The target is the ElaA protein from Salinisphaera: MSELCFRSHWLRDLSAIAFHEIVSLREAVFVVEQACVYQETDAQDLVARHVSLRIDDALAGYLRIVPGDIPAIGRVLIAPAFRGRGLGTDLMQAGLRETQRLYGDVAVRISAQAHLRAFYEGLGFTVASDVYLEDGIPHCAMQRAAGHFSRSVQT

The starting design is a 65-residue minibinder: MREEFERLAREGDSEAAFRLLSKLPSEEAFAIARGLYYAAREEGDEELAKIARQVLRYLRDYFNQ

Predicted starting complex, target first:
Amino acid sequence: MSELCFRSHWLRDLSAIAFHEIVSLREAVFVVEQACVYQETDAQDLVARHVSLRIDDALAGYLRIVPGDIPAIGRVLIAPAFRGRGLGTDLMQAGLRETQRLYGDVAVRISAQAHLRAFYEGLGFTVASDVYLEDGIPHCAMQRAAGHFSRSVQT
Amino acid sequence: MREEFERLAREGDSEAAFRLLSKLPSEEAFAIARGLYYAAREEGDEELAKIARQVLRYLRDYFNQ
């Protein structure tokens, strides 16, 4: 049976082979598939929480959570063989749950292509910046606010 | 499909060109957009290469949702 298996690790707790698998997938999607040459790994990988989705032990999806006053979710991908199944929603929800587990009821930020605004709004994000261009494509910063209960009720 | 995609891309409408390719399986969509990118680069058509790159970026995030 094809069950969604989410795993979450700091880099220090990932084996070299597991991180190689993650970086190979990121390279395939963000560099090779895009015909976009750039240094894809960066210093944020050293401090990020790495969240992976596995289906029948295959790496099907990935994101990272970069720590900060407002943690940032980025490097969101679905492996090509697993696309078309709505797994992006499941992956983002797992990332949001892991952020809450790590940091409690805090806001979360992303940078999103403007045409995907409705997708992220369905996950509770709202626009947090003016639209800006990245490689000619409209983007906006979006933020999912912390929950109301932590602020308003202490009983 | 290919002819309409190339027409939209040459008109500079990367979002419309992306929406046309988004109807295909991701592997095929990316292959078509990459093909235009490399052809534009070989021709020295910087504006078309830029549009093709935009299409590739649109496809990436679309297929990762």

The binder meets the target mainly through its fourth helix, with help from its second and third. The site includes the target's stretch from Phe30 to Cys36, a patch around Leu77 and Arg83, the region from Gln113 to Phe119, and the segment around Asp135 and Ile137. All structures and binding outcomes here are predictions from modeled complexes, not measurements. Each round makes one substitution in the template, the best design so far.

Relative to the template, is the serine 26 to proline variant a tighter or a looser binder?

Prediction: Much looser. The binder's Ser26, in the third helix, hydrogen bonds to the target's Arg83, and the variant has no reliable placement on the target. Proline lacks the hydroxyl and restricts the backbone, which may disturb the helix.

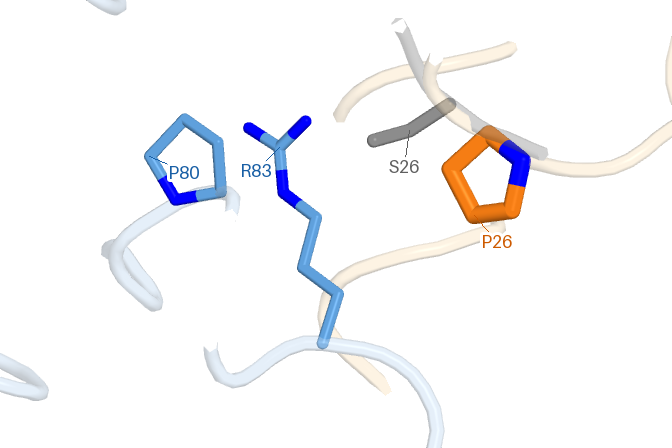
Serine 26 to proline near the target's Pro80 and Arg83, with the old side chain gray, the new one orange and target residues blue. Dashes in these pictures mark polar contacts in a single prediction; the text follows the consensus of the predictions, so the two can differ.

What happens to binding when asparagine 64 goes to aspartate?

Prediction: It likely drops sharply. Near the end of the fourth helix, Asn64 rests against the target's Leu77 and hydrogen bonds to the backbone of Ile78. The variant's position is uncertain. Aspartate keeps the shape but trades a hydrogen bond donor for a negative charge, probably a poor exchange beside backbone carbonyls.

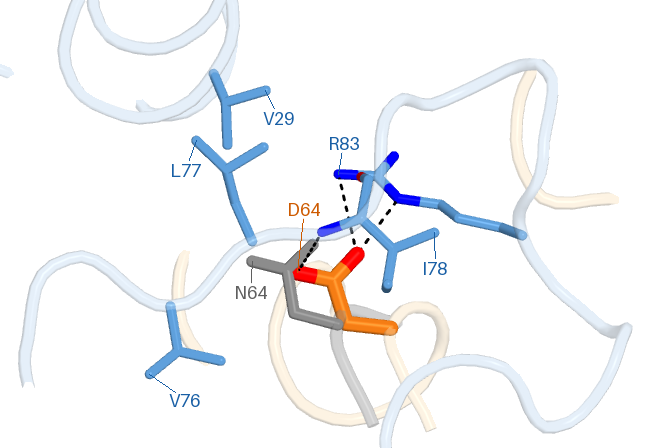
Asparagine 64 to aspartate, with the target's Val76, Leu77 and Ile78.

Does the phenylalanine 18 to glutamine variant bind more tightly than the template?

Prediction: No, binding is far weaker. Phe18 reaches from the binder's second helix to the target's His115. No dependable complex emerges with glutamine, whose flexible, polar side chain is presumably a poor stand-in for a compact aromatic ring.

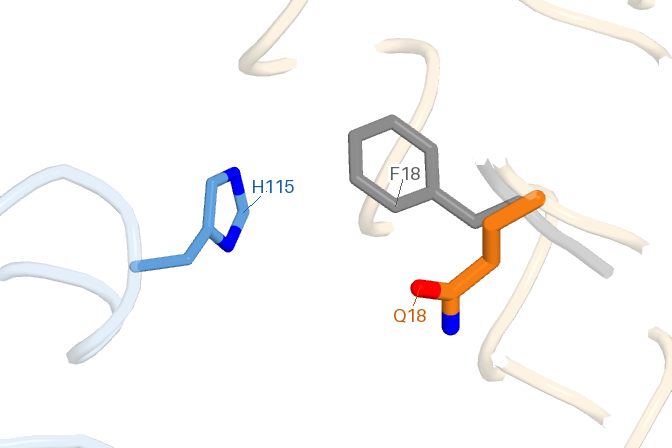
Phenylalanine 18 to glutamine, beside the target's His115.

Does changing leucine 56 to methionine make the binder stick better?

Prediction: No, it makes binding much worse. Leu56, in the fourth helix, touches the target's Gln34 and hydrogen bonds to it through its own backbone. Methionine is also hydrophobic, yet leaves the docking unresolved. Leucine's branched shape may matter, though the contacts don't explain so large a loss.

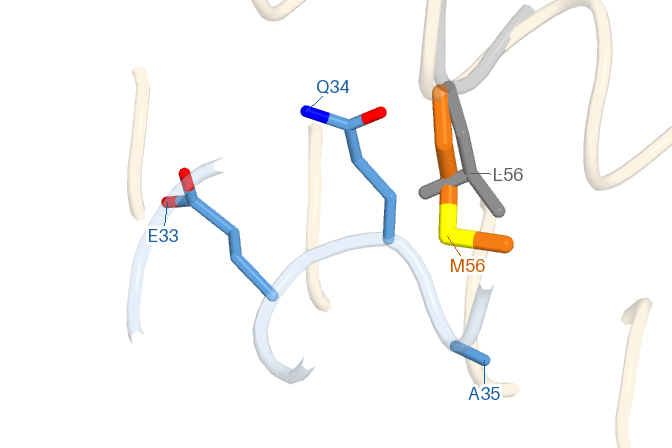
Leucine 56 to methionine, with the target's Glu33, Gln34 and Ala35.

Is the phenylalanine 18 to tryptophan variant tighter or looser than the template?

Prediction: Looser, though the loss is smaller than with glutamine. Tryptophan offers the target's His115 another ring, but this variant also lacks a trustworthy pose. Aromatic character may count for something here, with phenylalanine the better size.

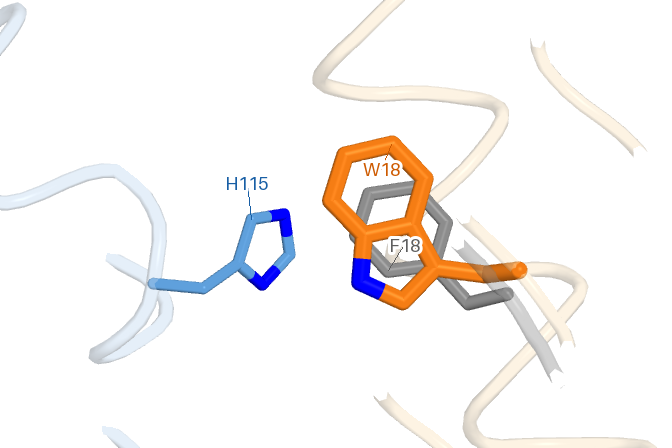
Phenylalanine 18 to tryptophan, beside the target's His115.

What does arginine 53 to glutamate do to binding?

Prediction: It likely falls a long way. Arg53, in the fourth helix, lies against the target's Cys36, and the variant finds no convincing fit. Glutamate is shorter and reverses the charge, which may be unwelcome with the target's Asp135 nearby.

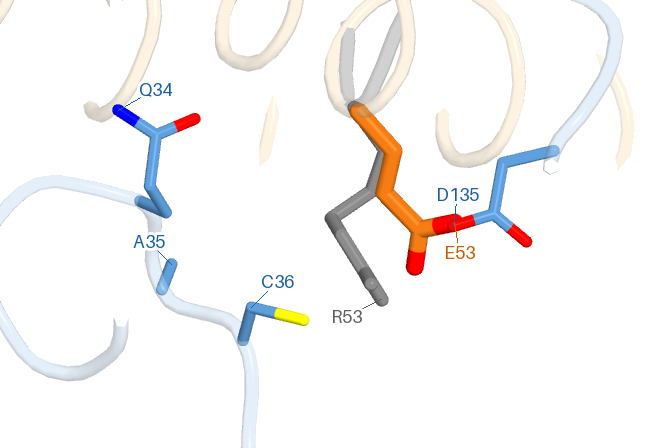
Arginine 53 to glutamate, laid onto the earlier design's pose near the target's Cys36 and Asp135.

With aspartate 61 changed to histidine, does the binder hold the target more tightly?

Prediction: No, binding is much weaker. Asp61, also in the fourth helix, hydrogen bonds to the target's Gln113 and sits against both it and Leu116. With histidine, the arrangement of the two proteins becomes doubtful. The ring may be too bulky for this spot.

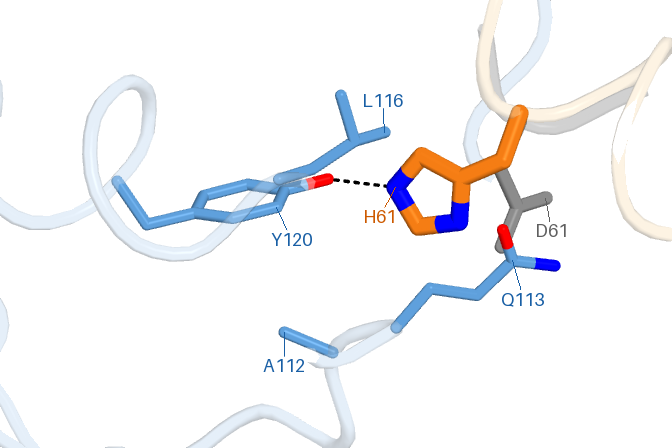
Aspartate 61 to histidine, with the target's Gln113, Leu116 and Tyr120.

Does glutamine 54 to asparagine help the binder stick?

Prediction: No, it hurts badly. From the fourth helix, Gln54 hydrogen bonds to the backbone of the target's Asp135 and touches Gly136 and Ile137. The variant cannot be placed with confidence. Asparagine carries the same amide on an arm one carbon shorter, so it may fail to reach.

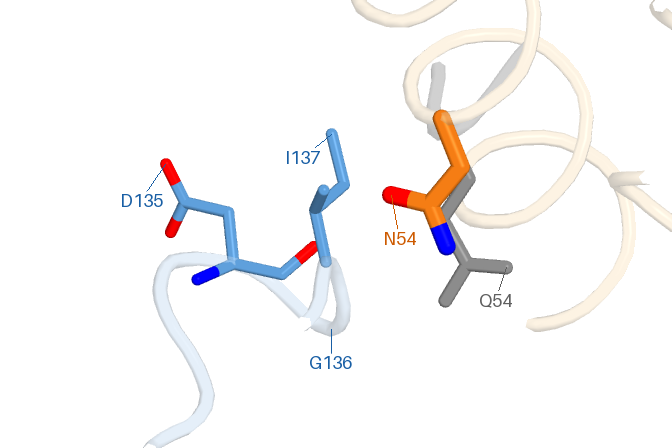
Glutamine 54 to asparagine, facing the target's Asp135, Gly136 and Ile137.

Is the arginine 60 to valine variant a tighter or a looser binder?

Prediction: Far looser. The long side chain of Arg60 extends from the fourth helix to the target's Phe30 and Gln34. Valine yields no clear binding mode. It is probably too short to cover that surface, and its branching close to the backbone is less suited to a helix.

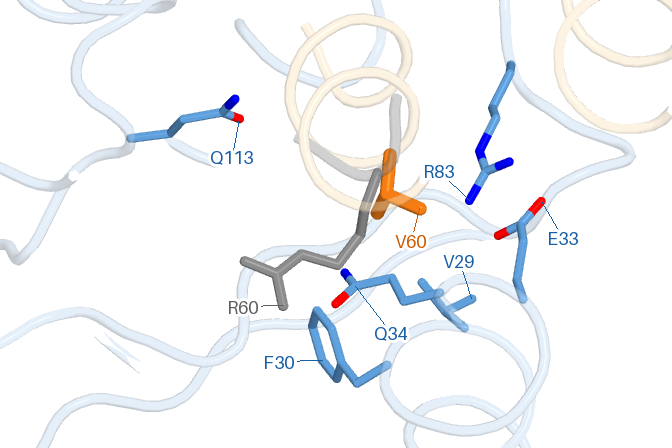
Arginine 60 to valine, with the target's Phe30, Glu33 and Gln34.

What happens to binding in the aspartate 61 to alanine variant?

Prediction: It likely goes up substantially. Ala61 still touches the target's Gln113, though the hydrogen bond and the Leu116 contact are gone. Elsewhere, the binder's Arg53 gains a hydrogen bond to the backbone of the target's Ala35, Arg60 gains one to Gln34, and Arg57 comes against Asp135. The binder's Arg34 and Tyr38 lose contact with Ala35.

Taken with histidine, this suggests that a small, uncharged, helix-friendly residue lets the fourth helix seat better, which is worth more than aspartate's hydrogen bond. Ala61 joins the template.

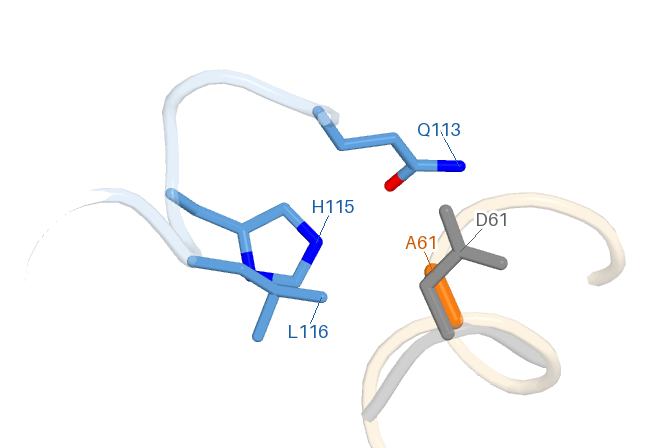
Aspartate 61 to alanine, with the target's Gln113, His115 and Leu116.

Does the phenylalanine 30 to threonine variant bind more tightly than this new template?

Prediction: No, far less tightly. The binder's Phe30, in the third helix, leans on the target's Glu33, and without it the pose is unreliable. Small, polar threonine probably cannot replace the ring's broad packing surface.

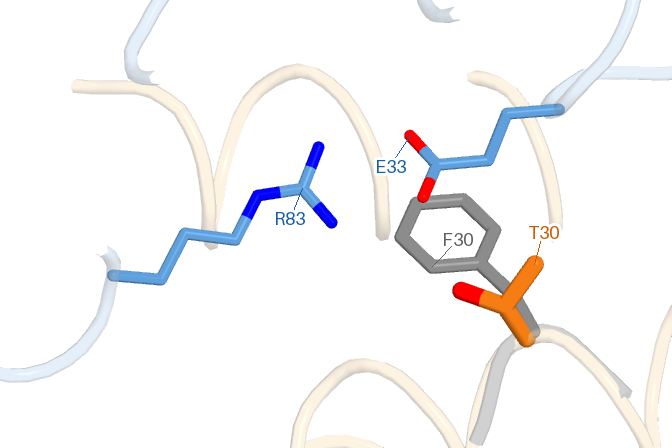
Phenylalanine 30 to threonine, laid onto the earlier design's pose near the target's Glu33 and Arg83.

Does the binder stick better with glutamine 54 changed to tyrosine?

Prediction: No, it does much worse. Gln54's link to the backbone of the target's Asp135 gives way to an ill-defined complex. Tyrosine can hydrogen bond, but its rigid ring would likely hold the hydroxyl away from where the amide sat.

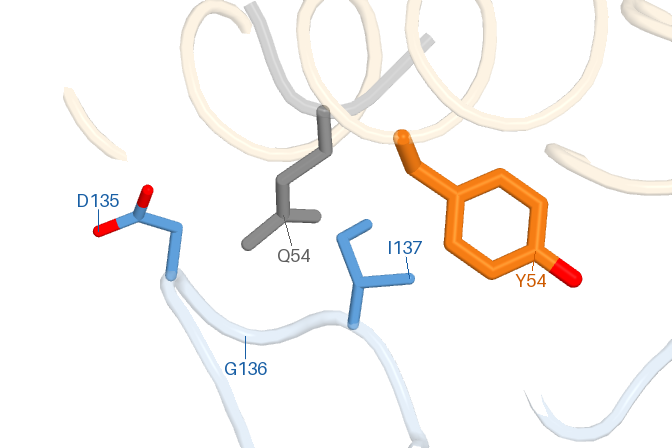
Glutamine 54 to tyrosine, facing the target's Asp135, Gly136 and Ile137.

Relative to the template, is the arginine 57 to lysine variant tighter or looser?

Prediction: Tighter. In the fourth helix, Arg57 forms a salt bridge with the target's Asp135, lies against Asp135 and Ile137, and hydrogen bonds through its backbone to Gln113. Lys57 keeps all of this and also touches the target's Cys36. Its slimmer tip may fit the space better while still supplying the positive charge. Lys57 is carried forward alongside Ala61.

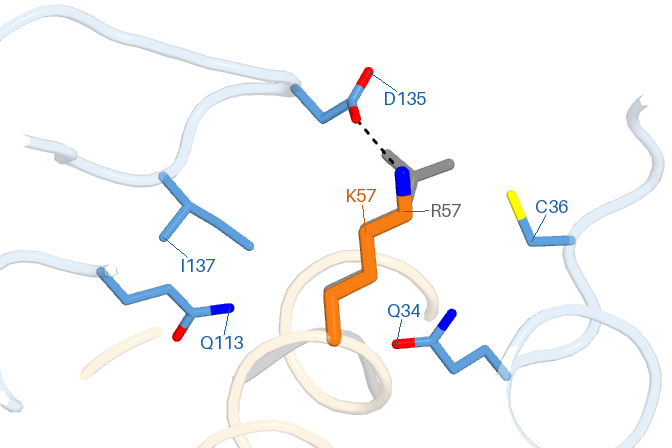
Arginine 57 to lysine, with the target's Cys36, Gln113, Asp135 and Ile137.

How does binding respond to phenylalanine 30 to asparagine?

Prediction: It likely declines steeply. As with threonine, the ring that met the target's Glu33 is removed and no credible docking remains. Together, these variants suggest that a small polar group cannot do this position's packing job, even beside charged target residues.

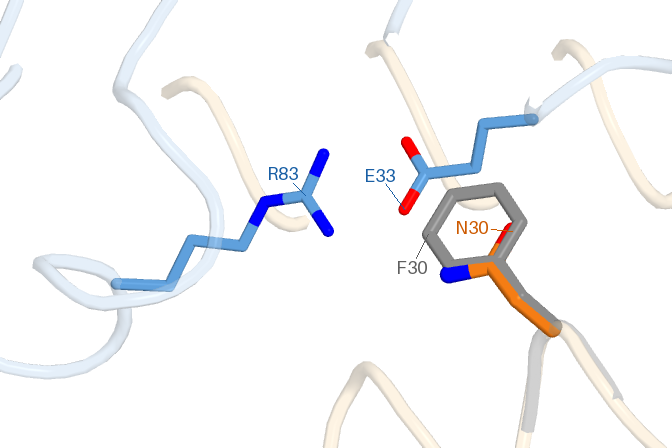
Phenylalanine 30 to asparagine, laid onto the earlier design's pose near the target's Glu33 and Arg83.

Does the glutamate 15 to serine variant bind more tightly?

Prediction: No, binding is far weaker. Glu15, in the binder's second helix, has no consistent contact with the target, yet the variant has no secure pose. The contacts don't explain this. Serine favors helices less than glutamate does and might unsettle the one carrying Phe18.

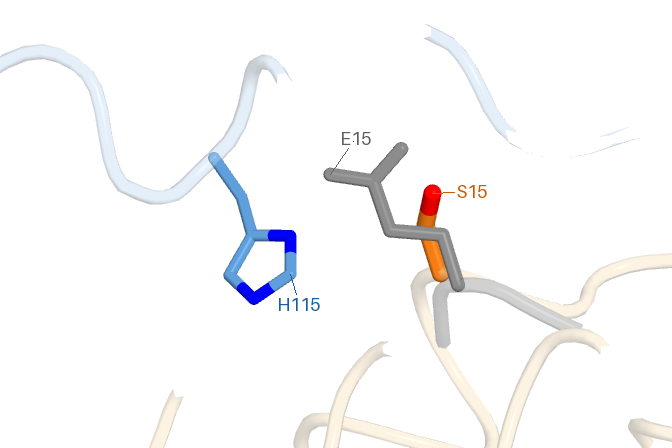
Glutamate 15 to serine, with the target's His115.

Does isoleucine 32 to tyrosine make the binder stick better?

Prediction: Yes, it improves binding. Neither side chain at this third-helix position makes lasting contact with the target. However, the binder's Arg34 gains a hydrogen bond to the backbone of the target's Val32, and Lys57 now touches Gln34. The binder's Arg53 swaps its hydrogen bond with the target's Ala35 for simple packing, and Ser26 loses its hydrogen bond to Arg83.

The effect is presumably indirect, perhaps a shift in how the binder's helices sit together. Tyr32 enters the template.

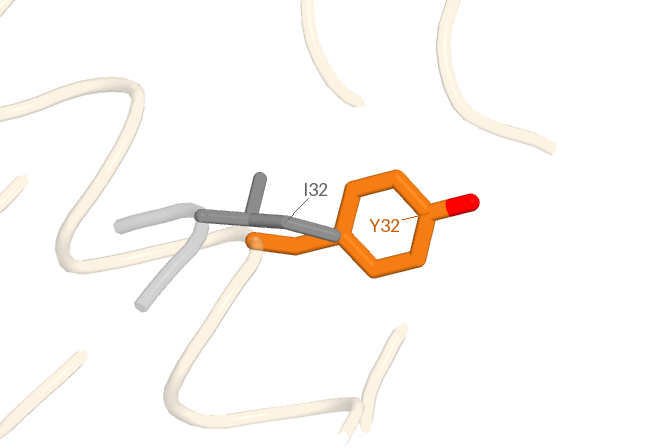
Isoleucine 32 to tyrosine, with no target residue close enough to be drawn.

Is the glutamine 65 to glutamate variant a tighter or a looser binder?

Prediction: Much looser. Gln65, the binder's C-terminal residue, rests on the target's Leu116 and Phe119. With glutamate, where the binder sits is unclear. The two side chains are nearly the same shape, so the likely problem is a charge against a hydrophobic patch.

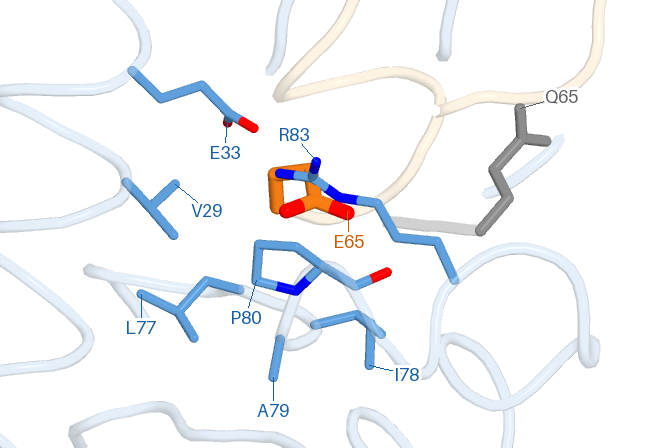
Glutamine 65 to glutamate, laid onto the earlier design's pose, with the target's Leu77, Ile78, Pro80 and Arg83.

What happens to binding when glutamine 54 becomes glutamate?

Prediction: It likely goes down sharply. In the template, Gln54 still bonds to the backbone of the target's Asp135 and touches Ile137, while the variant has no well-supported pose. Glutamate has the reach but cannot donate a hydrogen bond, and it may be repelled by Asp135.

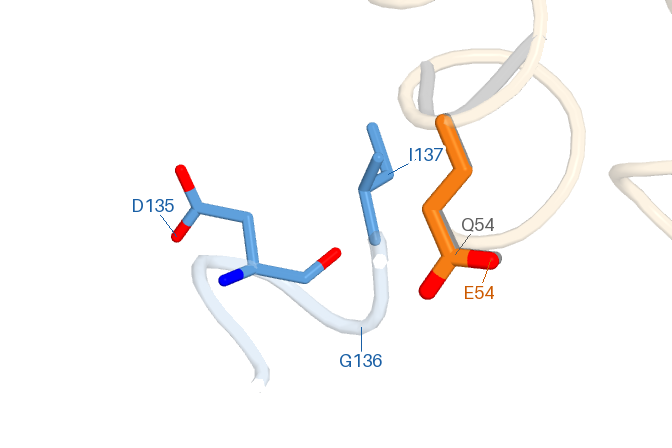
Glutamine 54 to glutamate, laid onto the earlier design's pose near the target's Asp135, Gly136 and Ile137.

Does the glutamine 54 to valine variant bind more tightly than the template?

Prediction: No, it is much weaker. Val54 keeps contact with the target's Ile137 but loses the hydrogen bond to Asp135. The binder's Ser26 regains its bond to the target's Arg83, while Phe30 parts from Arg83, Arg34 from the Val32 backbone, and Arg53 from Ala35. Packing alone seems insufficient at position 54. Every replacement tried points to a need for both glutamine's length and its amide.

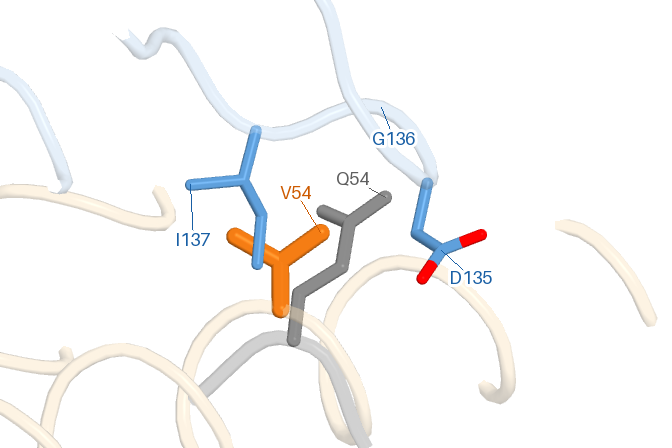
Glutamine 54 to valine, facing the target's Asp135, Gly136 and Ile137.

The best design combines aspartate 61 to alanine, arginine 57 to lysine and isoleucine 32 to tyrosine. It has a confidently modeled interface and is predicted to bind far better than the starting design.

Its sequence is: MREEFERLAREGDSEAAFRLLSKLPSEEAFAYARGLYYAAREEGDEELAKIARQVLKYLRAYFNQ

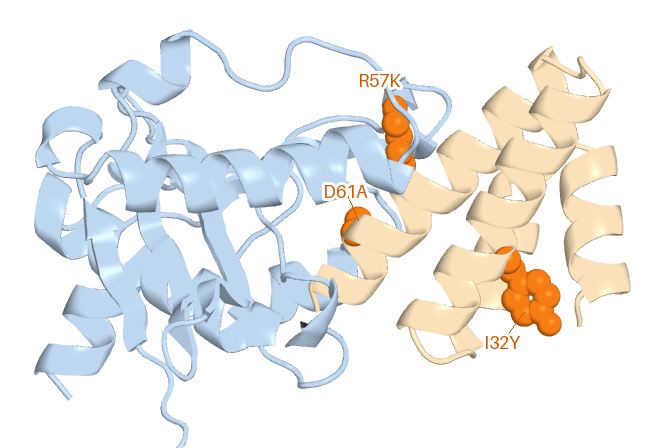
The whole final complex, with the target pale blue, the binder pale orange and the side chains that differ from the start as orange spheres.

The predictions favor a binder whose fourth helix carries the interface. They favor glutamine at 54 to reach the backbone of the target's Asp135, lysine at 57 to pair with its charge, and a small, neutral alanine at 61 against Gln113. Along the target's stretch from Val29 to Cys36, they prefer long arginines at binder positions 53 and 60 and leucine at 56. At the binder's end, they favor neutral amides: Asn64 for the backbone of the target's Val76 and Ile78, and Gln65 for Leu116 and Phe119.

On the supporting helices, the models favor phenylalanine at 18 against the target's His115 and at 30 against Glu33 and Arg83. They also favor Glu15 and Tyr32, apparently for indirect reasons. The binder's Arg34, Tyr37, Tyr58 and Phe63 contact the target too, but no alternatives are tested there.

The predictions argue against a negative charge at 53, 54, 61, 64 or 65, histidine's bulk at 61, proline at 26, and smaller polar residues in place of Phe18 or Phe30. Even a conservative swap deserves caution, since methionine at 56 and asparagine at 54 are both predicted to weaken binding greatly.